Designing an antibody against a Rieske iron-sulfur subunit

The target is the Rieske iron-sulfur subunit of the cytochrome bc1 complex from Streptomycetaceae, or possibly one domain of it. The binder is an antibody Fv.

Target sequence: MAAASVPVGGSAQVKDPATGDAVYIVQPKAGQYCAFSAVCTHSGCSVDAPKNGQLYCPCHGSRFDAATGAVVNGPATKPLPKYGVTKDGDKLNLGPLQS

Starting antibody: VH: EVQLVESGAEVKKPGASVKVSCKASGYTFTDYDIHWVRQAPGQRLEWMGWISPETGYTKYSQKFQDRVTITRDTSASTAYMELSSLRSEDTAIYYCARYVILPTDDDPYPDVAFFDYWGQGTLVTVSS VL: QSALTQPASVSGSPGQSITISCTGTSSDVGRLRYVSWFQQHPGKAPKLMLYDVSKRPSGVSSRFSGSKSGNTASLTISGLQAEDEADYYCSSSYGDRRGVFGGGTKLTVL

Predicted complex (target, then binder):
Amino acid sequence: MAAASVPVGGSAQVKDPATGDAVYIVQPKAGQYCAFSAVCTHSGCSVDAPKNGQLYCPCHGSRFDAATGAVVNGPATKPLPKYGVTKDGDKLNLGPLQS
Amino acid sequence: EVQLVESGAEVKKPGASVKVSCKASGYTFTDYDIHWVRQAPGQRLEWMGWISPETGYTKYSQKFQDRVTITRDTSASTAYMELSSLRSEDTAIYYCARYVILPTDDDPYPDVAFFDYWGQGTLVTVSS
Amino acid sequence: QSALTQPASVSGSPGQSITISCTGTSSDVGRLRYVSWFQQHPGKAPKLMLYDVSKRPSGVSSRFSGSKSGNTASLTISGLQAEDEADYYCSSSYGDRRGVFGGGTKLTVL
């Protein structure tokens, strides 16, 4: 996908080709690209797009850090699964699930 | 003892609405999601939607999202399902079911979830 | 899509073992992680028999067992008894996708 589609503080949604799960690619700081599963580790609900540095799950209120995927508050107890992201020129490539 | 007790059978005309209640007892109502599932005579179970009693968040089946509203009253430990613009094909038994979410060690996967208790069912008959 | 496929019916004689399958679509391959099985007698609400593929709730006979291989989960009933005659449904839920039920399998005990 195009790197310009993920501005600093922004995100874009793609799919994990192996599972079909939604994945957010984020740029929390300039030049720092991360990707996290959008599947809440509590109930499997889709988390909302990152906002103010956090990923919010509306189903039960879990919050995750948009830079690390770590749980900010529950009921989720496990971090969001993380993917590798590589930049090749003006394109971003989603790597495999890193767990 | 966990119990889900549903309201009594309803007979409705096409175009009307029905609101079925599901009163929970024997547990902390806000700790578990409530799902609504219906079953037409001789047919499979059909998921309609769910509510988090803690947050009020709802999710509906795409088939029903224009006609179903799921609500709760936490002070009464009761969930409700309202289906509007009824048609004859809405004749079914409507169940509420408690949804359990249990922690698992299987990173990065979601926690284990399942329906453990069901209401007795509410027959809604829609006839012209 | 996302429908779980079960055989319409299975039959067995008292004392035999039977197996009921539940197969997801190719888009659901990784989503059969948390399969549950429900028994439903006529006019009754469903009863949970197994969750998380193979776990039995308290009060469910050890004659009921479950397994999963690839995109197919199985319910096995050993020592078949007349009261096992019922409809059986598999269910799987993953993400904010709706609760997914199989089409049901009618078990007849001959």
């Amino acid at each position: 996908m195009a790197a310009a589609s993920v501005p600093v503080g922004g995100s874009a949604q793609v799919k994990d080709p192996a599972t079909g799960d939604a994945v957010y690619i984020v740029q929390p700081k300039a030049g720092q690209y991360c990707a996290f599963s959008a599947v809440c580790t509590h109930s499997g609900c889709s988390v909302d797009a990152p906002k103010n540095g956090q990923l919010y799950c509306p189903c039960h209120g879990s919050r995750f850090d948009a830079a690390t995927g770590a749980v900010v508050n529950g009921p989720a107890t496990k971090p969001l699964p993380k993917y590798g992201v590589t930049k090749d020129g003006d394109k971003l490539n989603l790597g495999p699930l890193q767990s | 003892e966990v119990q889900l007790v549903e309201s009594g059978a309803e007979v409705k005309k096409p175009g009307a609405s029905v609101k079925v209640s599901c009163k929970a007892s024997g547990y902390t109502f806000t700790d578990y999601d409530i799902h609504w599932v219906r079953q037409a005579p001789g047919q499979r179970l059909e998921w309609m939607g769910w509510i988090s009693p803690e947050t009020g968040y709802t999710k509906y089946s795409q088939k029903f999202q224009d006609r179903v509203t799921i609500t709760r009253d936490t002070s009464a430990s009761t969930a409700y399902m309202e289906l509007s613009s009824l048609r004859s094909e809405d004749t079914a038994i409507y169940y509420c079911a408690r949804y359990v979410i249990l922690p698992t060690d299987d990173d990065p996967y979601p926690d284990v979830a399942f329906f453990d208790y069901w209401g007795q069912g509410t027959l809604v008959t829609v006839s012209s | 899509q996302s429908a779980l496929t079960q055989p319409a019916s299975v039959s067995g004689s008292p004392g035999q073992s039977i197996t009921i399958s539940c197969t997801g679509t190719s888009s659901d391959v990784g989503r059969l992680r948390y399969v549950s099985w429900f028994q439903q007698h006529p006019g009754k609400a469903p009863k949970l028999m197994l969750y998380d593929v193979s776990k039995r709730p308290s009060g469910v006979s050890s004659r009921f067992s479950g397994s999963k291989s690839g995109n197919t989960a199985s319910l096995t009933i050993s020592g078949l008894q007349a009261e096992d005659e019922a409809d059986y449904y598999c269910s799987s839920s993953y993400g904010d996708r709706r609760g997914v039920f199989g089409g049901g399998t009618k078990l007849t005990v001959l």

The site consists mainly of target loops, C40 to S46, P58 to H60, and T77 and K78, plus D21 on a strand. Initially, heavy-chain D33, W50, T55 and Y57 gather around target P58 to H60, CDR-H3 reaches target T41 to G44 and K78, and the light chain meets target D21 and G44 to S46. Numbering is sequential along each chain, not a standard antibody scheme.

Every structure here is model-generated, and every binding effect is predicted from those structures rather than measured. Each step alters the parent sequence, the best design so far, and is compared with it. Only improvements are carried forward.

1. Problem: What does heavy-chain Y109->S do in CDR-H3? Solution: The variant is predicted to bind more tightly and becomes the parent sequence. The tyrosine's backbone hydrogen-bonds to target K78, whereas serine only grazes target T41 and K78. Heavy-chain T104 now hydrogen-bonds to that lysine, so the smaller residue may let the loop meet it more favorably.

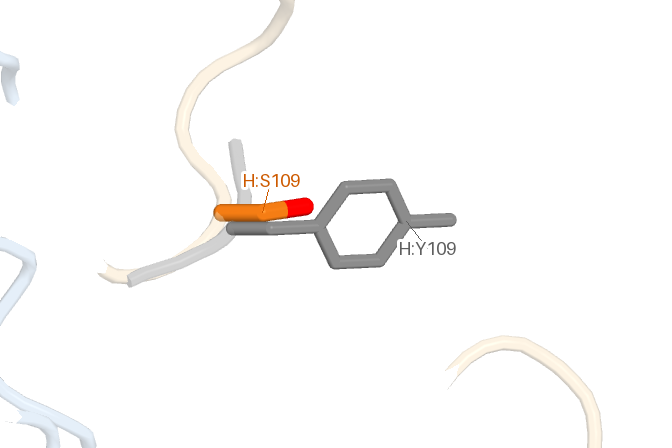
Heavy-chain Y109->S, with the old side chain gray and the new one orange; target residues, blue in these close-ups, are too distant to be drawn here. Each close-up shows one of several predicted models, with close polar atoms joined by dashes; a bond that most other predictions lack is treated as absent in the text.

2. Problem: How does heavy-chain D111->T, also in CDR-H3, affect binding? Solution: A much weaker binder is expected. Aspartate makes backbone-to-backbone hydrogen bonds with target T41 and H42 and a salt bridge with target K78. Threonine still packs against and hydrogen-bonds to H42, but loses the T41 bond and the salt bridge. The missing negative charge probably matters.

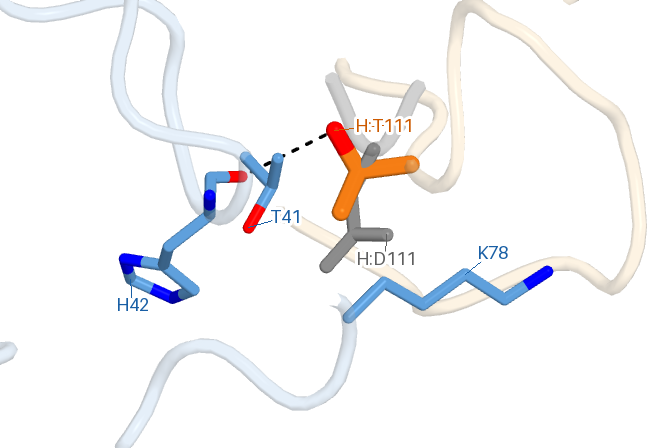
Heavy-chain D111->T with target T41, H42 and K78.

3. Problem: What follows from heavy-chain S52->Q in CDR-H2? Solution: This substitution is predicted to destabilize the complex. Serine hardly reaches target C59 and H60. Glutamine packs against H60, but heavy-chain W50 stops doing so, and light-chain Y94 loses its hydrogen bond to target D21. The new contact seems not to repay those losses.

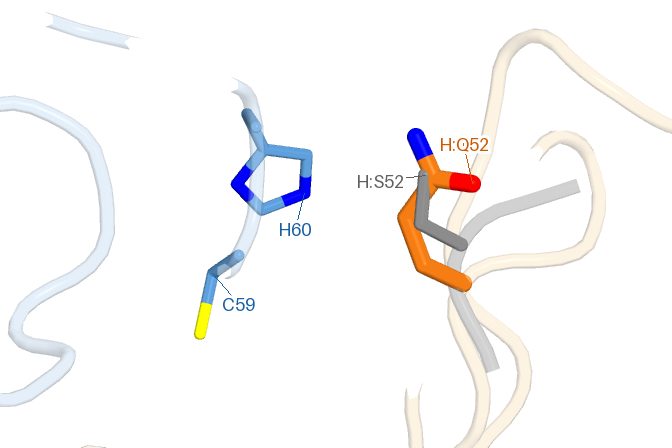
Heavy-chain S52->Q with target C59 and H60.

4. Problem: What happens with heavy-chain I101->Y and light-chain Y94->H together? Solution: The pair is predicted to bind far more weakly, and no reliable binding arrangement emerges. In the parent sequence, the isoleucine rests against target H42 and S43, while the CDR-L3 tyrosine packs against and hydrogen-bonds to target D21. A ring at heavy-chain 101 might crowd the target loop, but either substitution could be responsible.

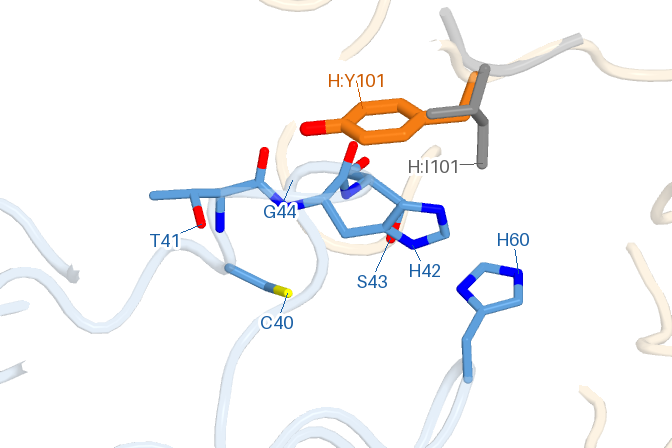
Heavy-chain I101->Y, laid onto the earlier design's pose, with target C40 to G44 and H60.

5. Problem: How do heavy-chain P110->K and light-chain S93->A fare? Solution: They are predicted to destabilize the complex severely, leaving its geometry uncertain. The proline lies against target T41 and G44, while the serine has no consistent target contact. Replacing a rigid ring with a flexible, positive side chain near target K78 is the likelier cause, though it is not tested alone.

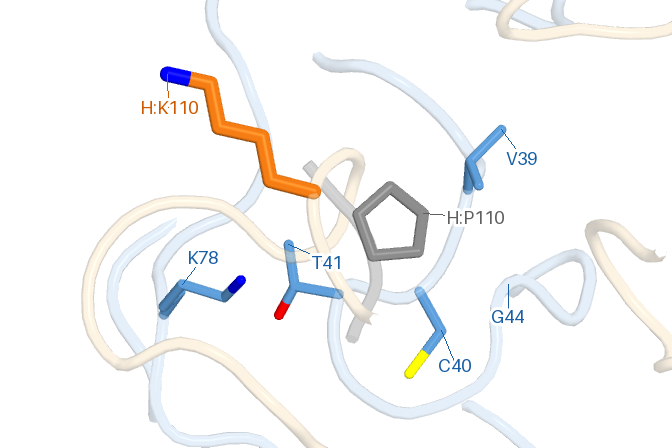
Heavy-chain P110->K, laid onto the earlier design's pose, with target V39, C40, T41, G44 and K78.

6. Problem: What is the effect of heavy-chain S109->N? Solution: The variant is expected to be a weaker binder. Serine only brushes target T41 and K78, whereas asparagine's backbone hydrogen-bonds to K78, as does that of heavy-chain T104. These added bonds do not explain the decline; the loop may simply sit better with serine.

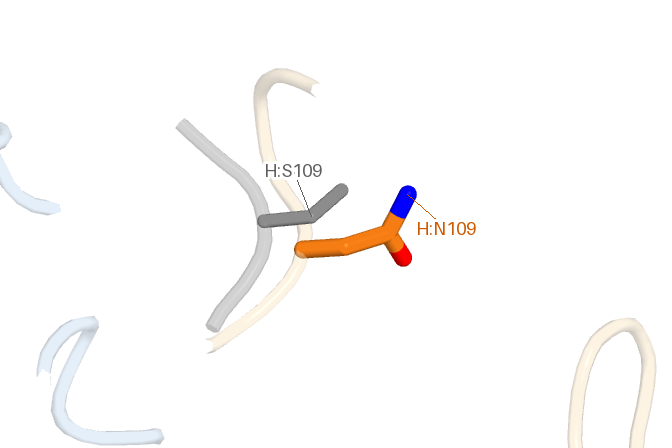
Heavy-chain S109->N, with no target residue near enough to be drawn.

7. Problem: What comes of heavy-chain P108->R with light-chain R31->G? Solution: This design is predicted to bind more tightly, and both substitutions enter the parent sequence. The proline scarcely meets target K78, but the arginine's backbone hydrogen-bonds to it, as does heavy-chain T104's. In CDR-L1, glycine gives up packing against target T19 and a salt bridge with target D21. That bridge appears dispensable here, although neither substitution can take sole credit.

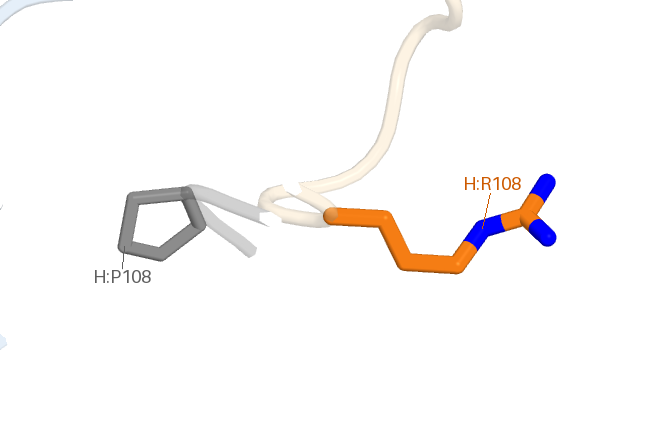
Heavy-chain P108->R, with the old binder laid onto the new pose and no target residue near enough to be drawn.

8. Problem: How does the complex respond to heavy-chain D106->L and P110->A? Solution: Much weaker binding is predicted. Leucine packs against target K78 in place of aspartate's backbone hydrogen bond, and alanine retains little of proline's packing against target T41 and G44. Heavy-chain D105 gains a backbone bond to K78, but heavy-chain T55 and D111 lose bonds to the backbones of target C59 and H42, respectively. The disturbance seems to spread beyond the substituted positions.

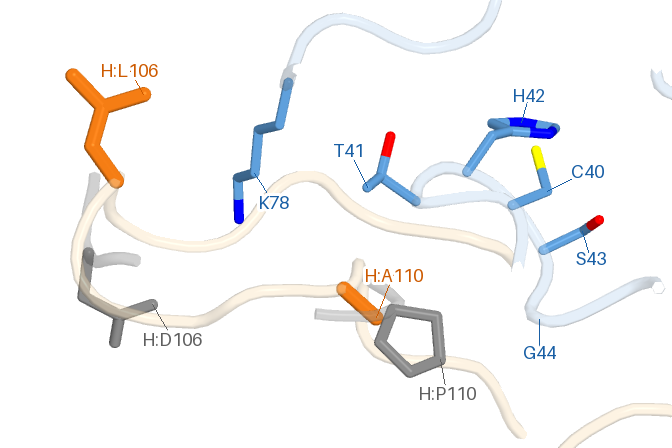
Heavy-chain P110->A and D106->L with target C40 to G44 and K78.

9. Problem: Where do heavy-chain S109->Y and light-chain V29->F lead? Solution: Together they are predicted to destabilize the complex. Tyrosine trades serine's light touch on target T41 for a backbone hydrogen bond to target K78, while heavy-chain R108 loses its own bond to K78 and heavy-chain D111 its backbone bond to target H42. Phenylalanine loses valine's marginal contact with target A18. The result agrees with step 1, though the light-chain substitution may contribute.

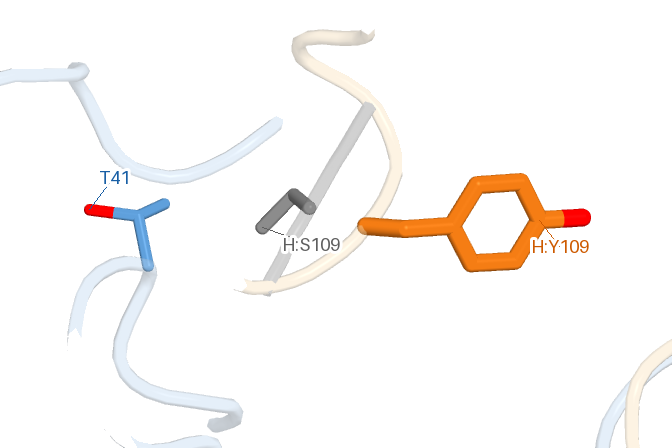
Heavy-chain S109->Y with target T41.

10. Problem: What if heavy-chain S109->Y comes with heavy-chain P110->E? Solution: The design is expected to be a far weaker binder. Tyrosine now hydrogen-bonds to target D21 and packs against target P81, but glutamate only skims target T41 and G44, where proline packs. Heavy-chain D111 loses its salt bridge with target K78 and its backbone bond to target H42, and heavy-chain D106 its bond to K78. The new contacts apparently cannot replace these.

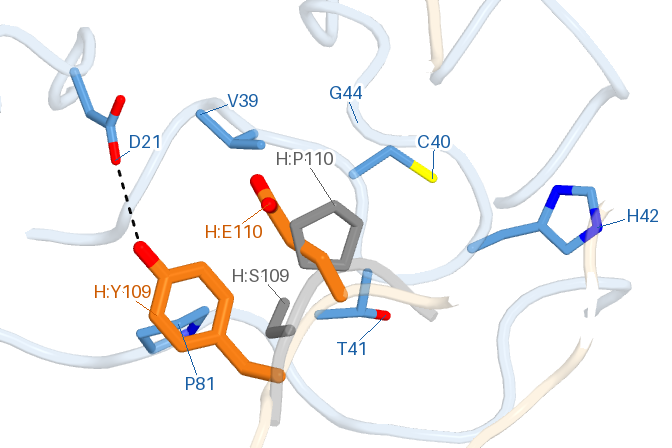
Heavy-chain P110->E and S109->Y with target D21, V39 to H42, G44 and P81.

11. Problem: What do heavy-chain S52->F and light-chain G95->I do? Solution: They are predicted to stabilize the complex, and both join the parent sequence. Phenylalanine exchanges serine's hydrogen bond to the target C59 backbone for packing against target H60. Isoleucine lightly touches target S43 to C45, where glycine brushes only G44. Heavy-chain T55 loses its bond to C59, and heavy-chain T104 its backbone bond to target K78. An aromatic face against histidine may outweigh these losses, but its share is not isolated.

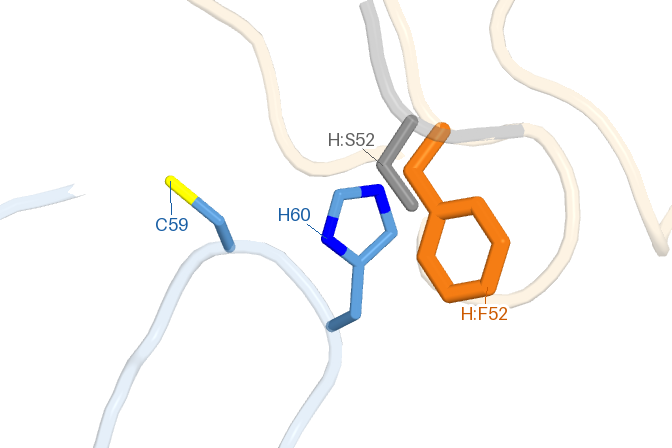
Heavy-chain S52->F with target C59 and H60.

12. Problem: How do heavy-chain D107->E and light-chain D96->N affect binding? Solution: The variant is predicted to bind more weakly. Asparagine turns a faint contact into a hydrogen bond with target S46, while glutamate loses aspartate's slight contact with target K78. The backbone bonds from heavy-chain R108 to K78 and from heavy-chain D111 to target H42 disappear, suggesting that even conservative substitutions can unsettle CDR-H3.

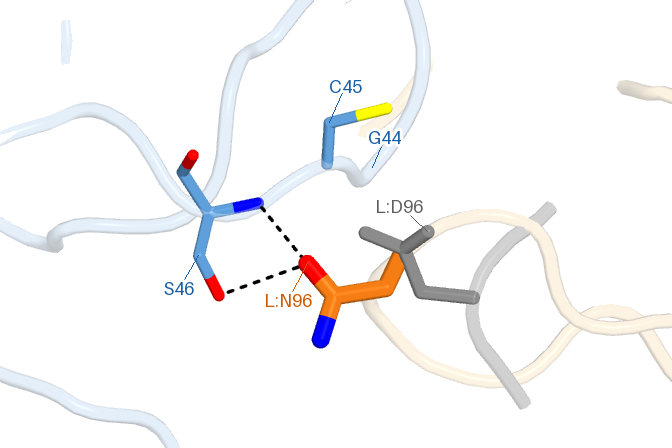
Light-chain D96->N with target G44, C45 and S46.

13. Problem: What results from heavy-chain F52->L with heavy-chain I101->N? Solution: A much weaker binder is expected, and it docks differently. Leucine packs against target C59 instead of H60, and asparagine has no stable contact where isoleucine covers target H42 and S43. Losing nonpolar packing at both histidines may be what lets the antibody move.

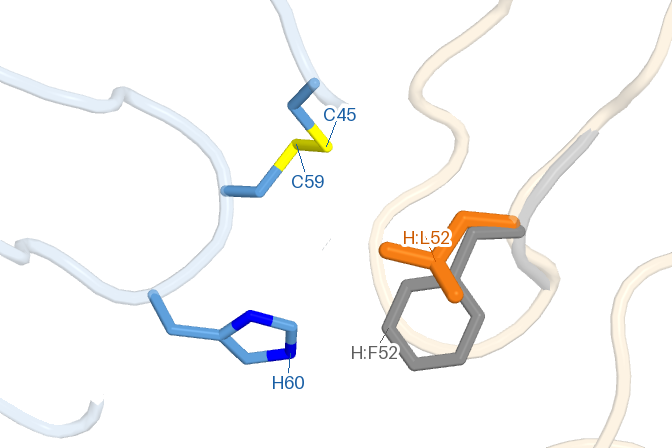
Heavy-chain F52->L, with the old binder laid onto the new pose, beside target C45, C59 and H60.

14. Problem: What about heavy-chain D33->N and D111->I? Solution: These are predicted to destabilize the complex greatly, and no dependable pose is found. In the parent sequence, the CDR-H1 aspartate hydrogen-bonds to and packs against target H60, while the CDR-H3 aspartate engages target T41, H42 and K78. Both charges are removed. Step 2 suggests that the substitution at 111 could suffice, so the cost at 33 is unknown.

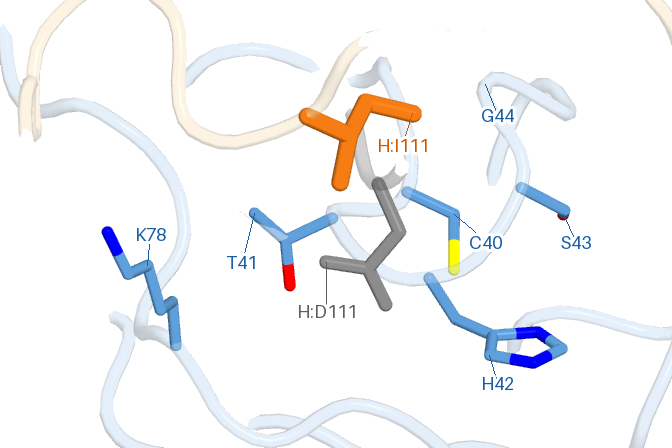
Heavy-chain D111->I with target C40 to G44 and K78.

15. Problem: How does the antibody fare with heavy-chain F52->H and R108->Q? Solution: It is predicted to bind far more weakly, with no trustworthy placement on the target. The substitutions affect phenylalanine's packing against target H60 and the position whose backbone bonds to target K78. A smaller, more polar ring may suit H60 less well, but the two effects cannot be separated.

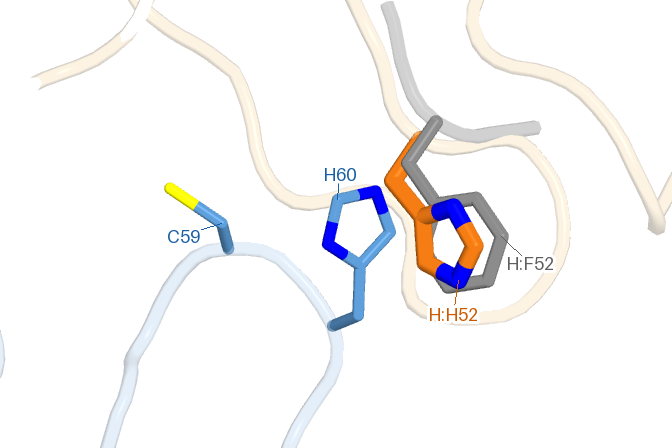
Heavy-chain F52->H with target C59 and H60.

16. Problem: What happens when heavy-chain I101->S accompanies light-chain I95->S? Solution: The complex is predicted to be strongly destabilized, and the pose shifts. The heavy-chain serine keeps contact with target H42 and S43 and adds a hydrogen bond to the H42 backbone; the light-chain serine brushes only target G44. Heavy-chain D111 loses its backbone bond to H42, and heavy-chain S109 its packing against target T41. Small polar side chains may brace this loop less well than isoleucines.

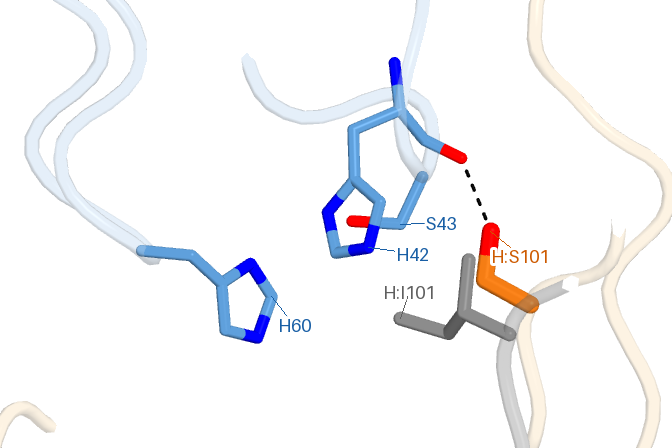
Heavy-chain I101->S with target H42, S43 and H60.

17. Problem: What is the effect of heavy-chain R108->L with light-chain V29->G? Solution: The variant is expected to be a much weaker binder. Leucine packs against target L97 and S99 in place of arginine's backbone bond to target K78, and glycine adds only a faint contact with target T19. Heavy-chain S109 loses its packing against target T41, and heavy-chain D111 its backbone bond to target H42. The leucine may draw CDR-H3 out of position, though the glycine could also matter.

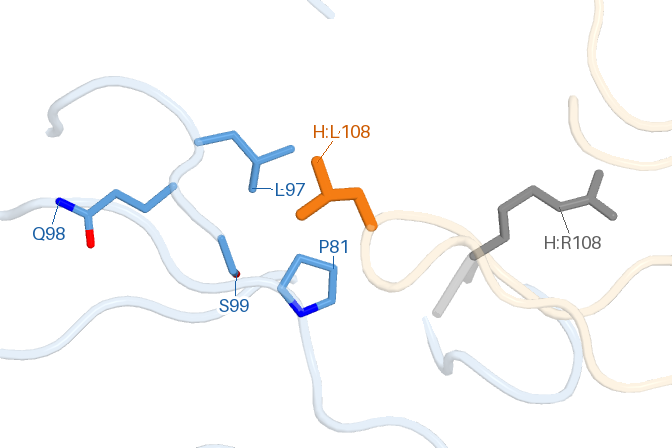
Heavy-chain R108->L, with the old binder laid onto the new pose, beside target P81, L97, Q98 and S99.

18. Problem: What do heavy-chain T104->H and S109->G bring? Solution: Weaker binding is predicted. Histidine scarcely reaches target K78, to which threonine hydrogen-bonds. Glycine replaces serine's packing against target T41 with a backbone bond to K78, and heavy-chain R108 loses its own. As with tyrosine and asparagine, that bond from position 109 accompanies the less favored design, though it need not be the cause.

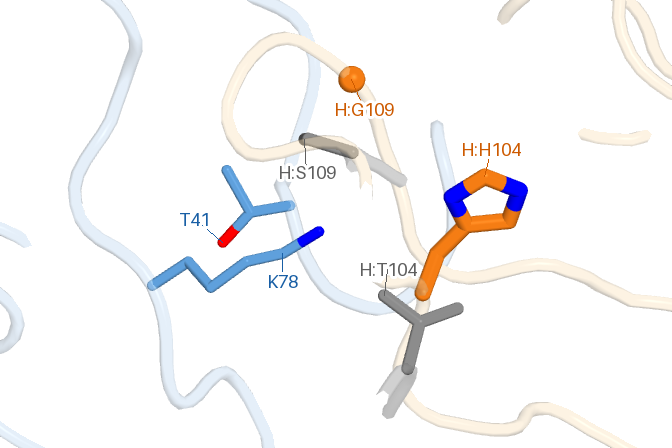
Heavy-chain S109->G and T104->H with target T41 and K78.

The best design comes from step 11 and carries heavy-chain S52->F, P108->R and Y109->S with light-chain R31->G and G95->I. It is predicted to bind far more tightly than the starting antibody, with moderate confidence in the modelled interface.

Final antibody: VH: EVQLVESGAEVKKPGASVKVSCKASGYTFTDYDIHWVRQAPGQRLEWMGWIFPETGYTKYSQKFQDRVTITRDTSASTAYMELSSLRSEDTAIYYCARYVILPTDDDRSPDVAFFDYWGQGTLVTVSS VL: QSALTQPASVSGSPGQSITISCTGTSSDVGGLRYVSWFQQHPGKAPKLMLYDVSKRPSGVSSRFSGSKSGNTASLTISGLQAEDEADYYCSSSYIDRRGVFGGGTKLTVL

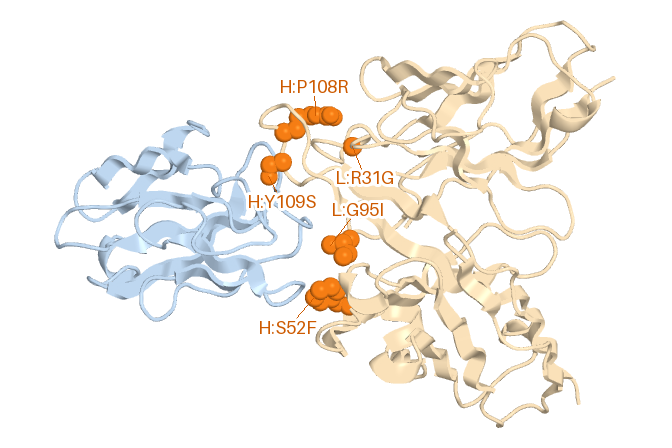
The whole final complex, with the target pale blue, the binder pale orange and the side chains that differ from the start as orange spheres.

What, then, does this target want? The predictions favor a CDR-H3 fitted closely to target T41 to G44 and K78. Heavy-chain 111 should be aspartate, pairing with the T41 and H42 backbone and the K78 charge. Heavy-chain 109 does best as serine, and heavy-chain T104, D106 and R108 add hydrogen bonds to K78. Compact nonpolar packing from heavy-chain I101 and P110 also appears important, although both are only substituted in pairs.

Around target P58 to H60, the predictions favor aromatic cover from heavy-chain W50, F52 and Y57, with heavy-chain D33 hydrogen-bonding to H60. Light-chain R97 keeps a salt bridge with target D21. They disfavor removing the charge at heavy-chain 111, enlarging 109, replacing the proline at 110, or making 101 polar. Above all, they disfavor gaining a contact at the expense of the backbone bond between heavy-chain D111 and target H42, since every variant that loses it is predicted to bind more weakly.